# Designing a minibinder for the anti-sigma F factor antagonist

Let's begin with a valine, a small hydrophobic side chain sitting beside a glutamate on a surface helix. It belongs to our target, the anti-sigma F factor antagonist from Clostridium, which we approach with a 75-residue minibinder. Every structure and outcome here is a computed prediction, plausible but untested by experiment.

The target reads: MWKIEEVCNVKIIYLDKEFYLDSNEVFEALIKETLEEKNKIVILSLKNIEFINSTMLGEILRFYKELIHSKGELVISSLSEDIRNLLEVTRINKIIKIFESEVEAIEYFKSLDIDYNNIKRDKK

Our starting binder reads: SRMRRVMEELFAEVADMVRNSGVFKFPSEEEMEKYLKKVRKVLEPIMKHSKNPEELTADVKLLMRRMVAVTLSLQ

That valine is target Val89. The binder's second helix meets it with Tyr35, Val39 and Val42, while its third runs past target Ser54, Thr90 and Ile95. We build each variant from the best design so far, which we call the reference.

## 1. Phe26Tyr, Tyr35Leu and Leu63Glu

Should these substitutions be adopted, we expect the target to be held far more weakly. In the reference, loop residue Phe26 touches target Arg91, Tyr35 hydrogen-bonds to the target's Val89 backbone, and Leu63 lies against target Ser54, Leu57 and Thr90. Leucine cannot make tyrosine's bond, but without a reliable pose we cannot apportion blame.

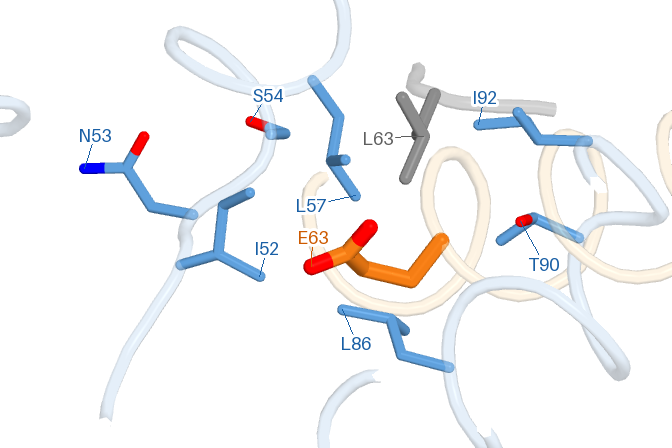
Leu63Glu on the earlier pose, near target Ser54, Leu57 and Thr90, with the old side chain gray, the new orange and target residues blue. In every panel, a dashed line is a polar contact in that particular model; the discussion ignores those that don't recur across predictions.

## 2. Leu74Met

When you put Leu74Met into the binder, predicted affinity falls. Near the end of the third helix, leucine touches target Tyr64 and Ile68, while the more flexible methionine keeps only Tyr64. Binder Lys38 also loses its hydrogen bond to target Asn85. We keep the starting design.

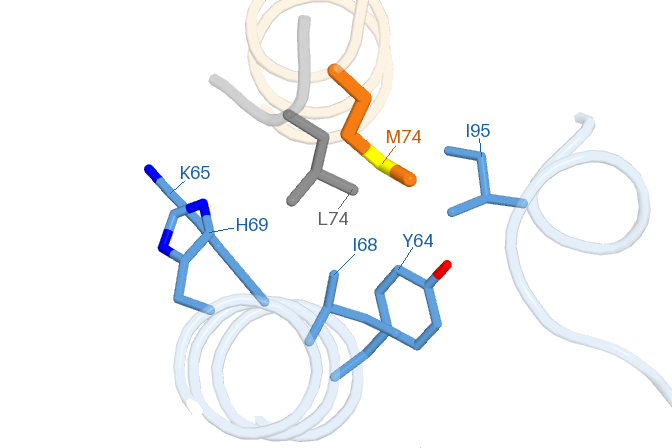
Leu74Met beside target Tyr64 and Ile68.

## 3. Asp59Val and Leu63Glu

Under these substitutions, computed affinity moves sharply upward, giving us a new reference. Both sit on the third helix. Val59 gives up aspartate's hydrogen bond to target Ser54 and only grazes it. Glu63 keeps leucine's contact with that serine but drops target Leu57 and Thr90.

Those losses hardly explain a gain, but the pose also shifts. Binder Phe24, Phe26 and Tyr35 leave target Arg91, while Lys38, Val42 and Pro45 gain target Val89, Leu86 and Phe51, respectively. Perhaps the second helix now sits better, though we cannot credit either substitution alone.

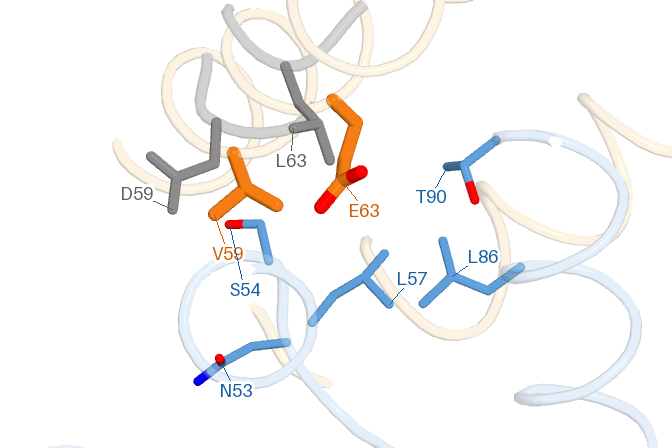
Asp59Val and Leu63Glu near target Ser54, Leu57 and Thr90, with the old binder laid onto the new pose.

## 4. Arg66Ile

Here is the call for Arg66Ile: predicted binding is far down. From the third helix, arginine hydrogen-bonds to the target's Ser54 backbone and rests against target Leu57 and Thr90. Isoleucine yields no dependable pose. Arginine's charge may matter in this setting, with binder Glu63 just one turn away.

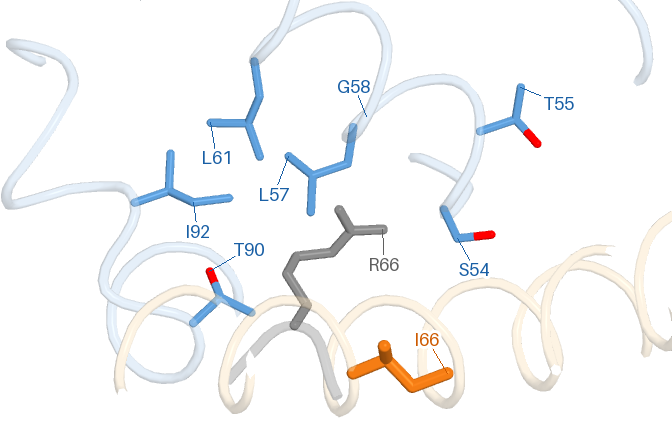
Arg66Ile among target Ser54, Leu57 and Thr90.

## 5. Lys38Gln

We evaluate Lys38Gln, and this binder is predicted to bind far more weakly than the reference. Lysine, on the second helix, lies along target Asn85, Glu88 and Val89, forming a salt bridge with the glutamate. Neutral glutamine cannot pair charges, which may be why no clear pose emerges.

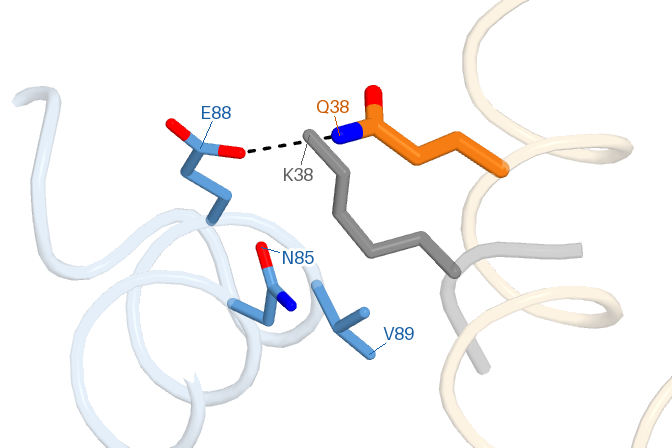
Lys38Gln facing target Asn85, Glu88 and Val89.

## 6. Leu62Glu and Leu74His

Should this pair be adopted, the modelled grip will be much weaker. Leu62, on the third helix, touches target Ser54, whereas glutamate finds no lasting partner. His74 exchanges target Lys94 for Leu61, Arg91, Ile92, Ile95 and a hydrogen bond to the Thr90 backbone. However, the binder shifts, taking Lys38 off target Asn85 and Val89, and His49 off target Phe51. Those losses may outweigh the gains.

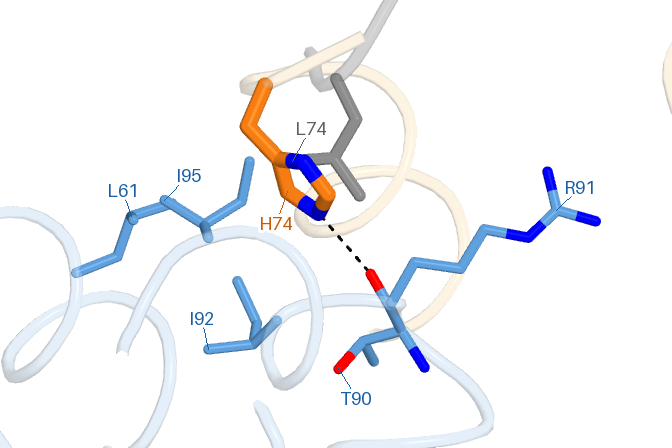
Leu74His near target Leu61, Thr90 and Ile95, with the old binder laid onto the new pose.

## 7. Val42Ile and Leu74Met

When you put these two into the binder, predicted affinity falls steeply. Val42 nestles among target Asn85, Leu86 and Val89, and Leu74 touches target Lys94. The variant cannot be placed with confidence. Isoleucine's extra carbon may crowd the interface, but methionine has already hurt once on its own.

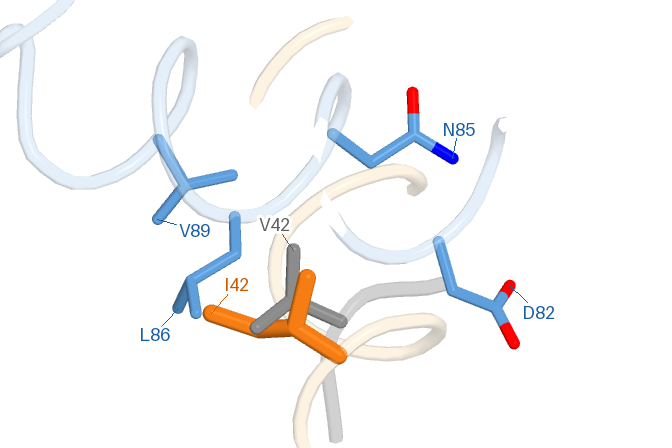
Val42Ile against target Asn85, Leu86 and Val89.

## 8. Lys25Asp, Tyr35Phe and His49Val

Under this trio, expected affinity moves far downward. In the reference, loop residue Lys25 brushes target Arg91, and His49, on the second helix, meets target Phe51. Phenylalanine lacks the hydroxyl that Tyr35 offers the target's Val89 backbone. That is a plausible cost, but we have several changes and no trustworthy pose.

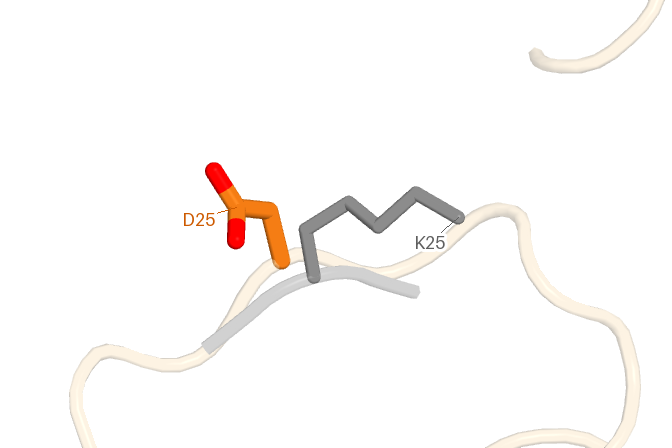
Lys25Asp on the earlier pose, with no target residue close enough to draw.

## 9. Pro45Asn and His49Leu

Here is the call for this pair: modelled binding is down by a wide margin. Both original residues lean on target Phe51 from the second helix, and proline also reaches target Asp82. No convincing pose remains, perhaps because the cover over that aromatic ring is disturbed.

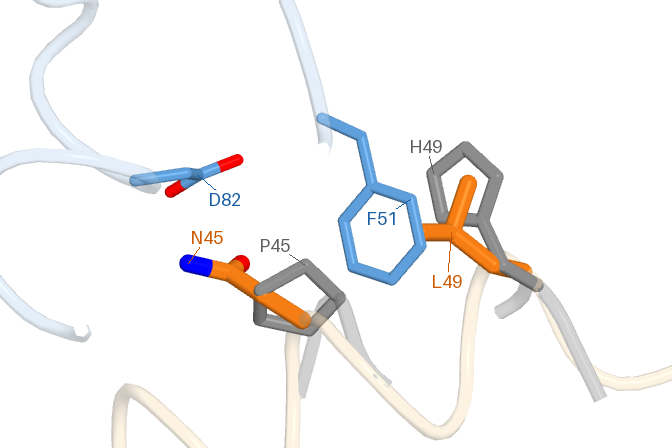
Pro45Asn and His49Leu on the earlier pose, beside target Phe51 and Asp82.

## 10. Lys38Tyr and Pro45Ala

We evaluate these together, and the binder is predicted to bind more weakly than the reference. It docks differently. Without lysine's bridge to target Glu88, Tyr38 meets target Phe51, Asp82, Ile83 and Leu86 and hydrogen-bonds to the Ile52 backbone. Ala45 keeps target Phe51 but loses Asp82. The ring's new contacts apparently do not repay what is lost.

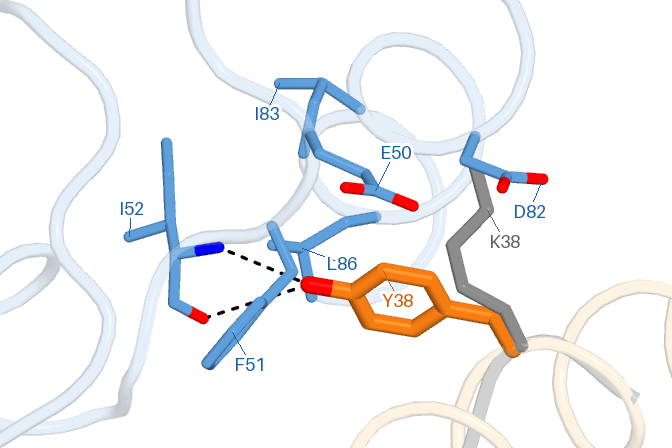
Lys38Tyr near target Phe51, Ile52 and Leu86, with the old binder laid onto the new pose.

## 11. Leu74Phe

Should Leu74Phe be adopted, we predict a far looser hold on the target. Where leucine touches target Lys94, the ring reaches target Leu61, Tyr64, Lys65, Ile92, Ile95 and Ile96. That largely hydrophobic patch suits phenylalanine, yet the pose shifts. Tyr35 loses its bond to target Val89, and Lys38 no longer rests on target Asn85 and Glu88. A better local fit seems to cost the second helix its seating.

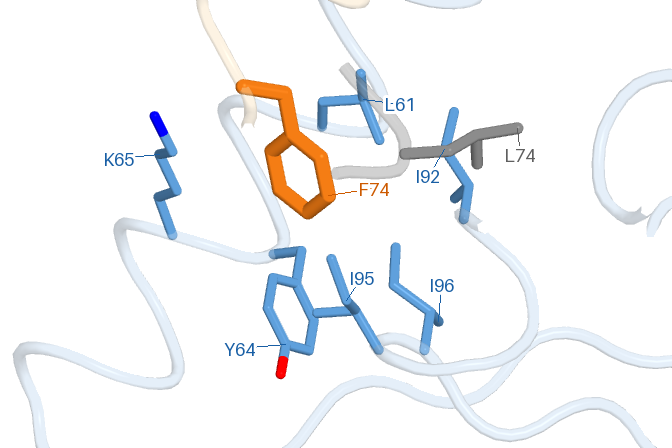
Leu74Phe among target Leu61, Tyr64 and Ile95, with the old binder laid onto the new pose.

## 12. Tyr35Asn, Leu62Lys and Met67Ala

When you introduce these three, computed affinity plunges. Asparagine is probably too short to copy tyrosine's bond to target Val89, lysine brings charge beside target Ser54, and alanine removes the third-helix bulk covering target Val89 and Thr90. With the pose uncertain, any could be responsible.

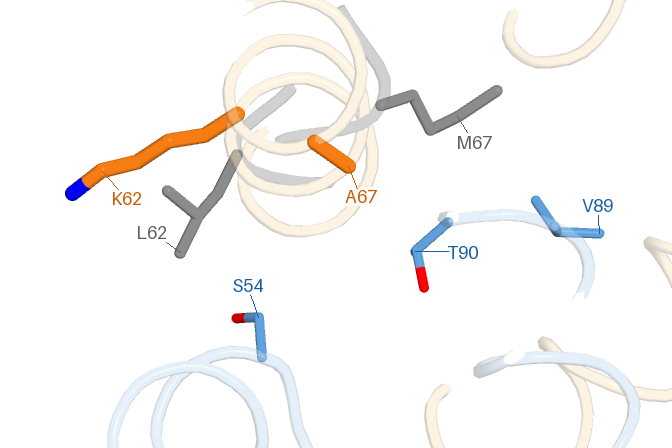
Met67Ala and Leu62Lys on the earlier pose, near target Ser54, Val89 and Thr90.

## 13. Lys38Gly and Val70Asp

Under these substitutions, predicted affinity drops a long way. Glycine removes the salt bridge to target Glu88 and tends to loosen helices. On the third helix, aspartate puts a charge where valine meets target Arg91 and Ile95. Either could explain why no firm pose appears.

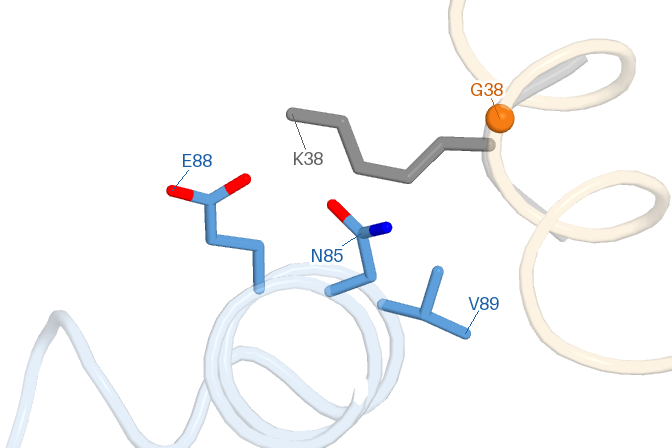
Lys38Gly on the earlier pose, opposite target Asn85, Glu88 and Val89.

## 14. Arg66Lys

Here is the call for Arg66Lys: expected binding is sharply down. Lysine keeps the positive charge, yet gives no reliable pose. Charge alone seems insufficient, so this reference may need arginine's reach and shape to bond to target Ser54 while covering Leu57 and Thr90.

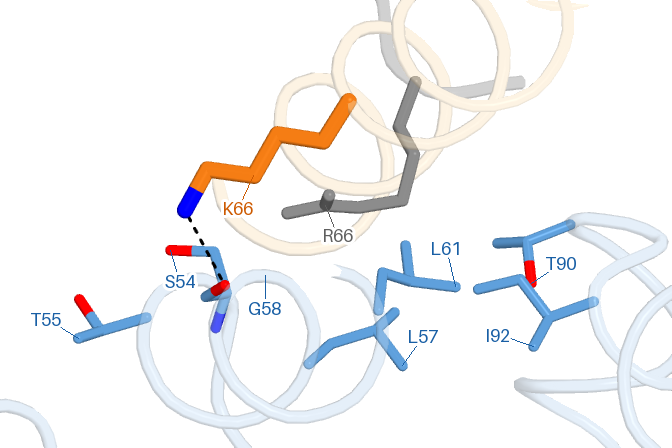
Arg66Lys beside target Ser54, Leu57 and Thr90.

## 15. Val42Ser

We evaluate Val42Ser, and this binder is predicted to bind more strongly than the reference, which it replaces. The smaller serine only skims valine's partners, target Asn85, Leu86 and Val89. Binder Lys38 trades its close packing for a backbone hydrogen bond with target Asn85, Lys41 reaches that same asparagine, and Val59 meets target Asn53. The helix may settle differently, but the contacts don't clearly explain the gain.

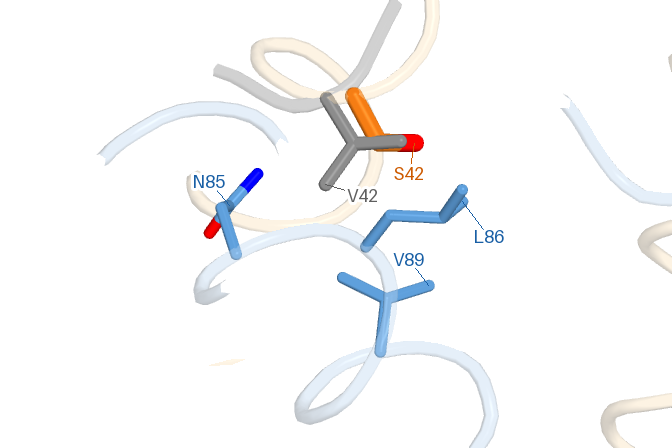
Val42Ser facing target Asn85, Leu86 and Val89.

## 16. Ser42Val, Glu63Leu and Arg66Ile

Should all three be adopted, we expect the target to be held more tightly, so we carry them forward. Val42 regains close contact with target Asn85, Leu86 and Val89. Leu63, like the glutamate, touches the target only lightly. Ile66 gives up arginine's bond to target Ser54, keeps Thr90, and exchanges Ile92 for Leu57.

Now recall variant 4, which also carries Ile66 and differs from this design only in having Glu63. Isoleucine apparently works beside leucine but fares badly beside glutamate, perhaps because that charge is left unpartnered near a hydrophobic surface.

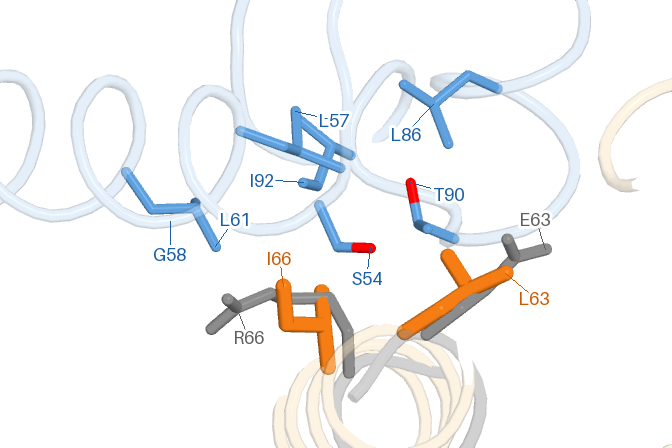
Arg66Ile and Glu63Leu near target Ser54, Leu57, Leu86 and Thr90.

## 17. Ser73Leu and Leu74Ile

When you put this pair into the binder, predicted affinity falls a great deal. Ser73, on the third helix, has no steady partner, and leucine there merely grazes target Ile95. Ile74 keeps target Lys94 but swaps Ile95 for Arg91, while distant Pro45 loses target Phe51. Changes at this end may again disturb the second helix.

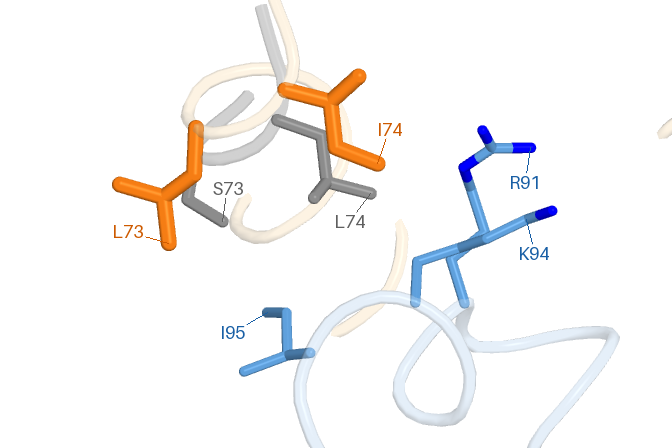
Ser73Leu and Leu74Ile beside target Arg91, Lys94 and Ile95.

## What this target wants

Our best design is variant 16, predicted to bind far better than the start while differing only by Asp59Val and Arg66Ile: SRMRRVMEELFAEVADMVRNSGVFKFPSEEEMEKYLKKVRKVLEPIMKHSKNPEELTAVVKLLMRIMVAVTLSLQ

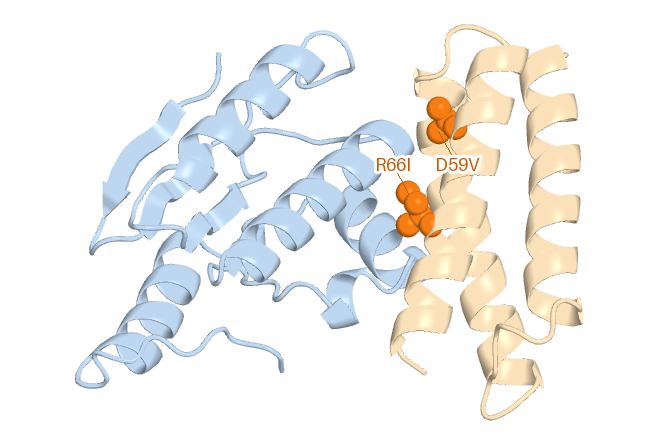
The whole final complex, with the target pale blue, the binder pale orange, and Asp59Val and Arg66Ile as orange spheres.

The predictions favor a second helix that surrounds target Val89, with Tyr35 bonding to its backbone, Val39 alongside, and Lys38 bridging to target Glu88. Position 42 suits a modest side chain, valine here or serine alongside Glu63 and Arg66. Farther along, Pro45, Ile46 and His49 cover target Phe51.

On the third helix, they favor a mostly hydrophobic face: Val59 and Leu62 by target Ser54, Ile66 and Met67 around target Thr90, Val70 on target Arg91 and Ile92, and Leu74 on target Lys94 and Ile95. Binder positions 63 and 66 are best chosen together, as leucine with isoleucine or, less favorably, glutamate with arginine.

They discourage replacing binder Tyr35, Lys38 or Leu74, although Tyr35 is only ever changed in company. They also warn against gaining contacts at the binder's tip at the expense of its hold around target Val89.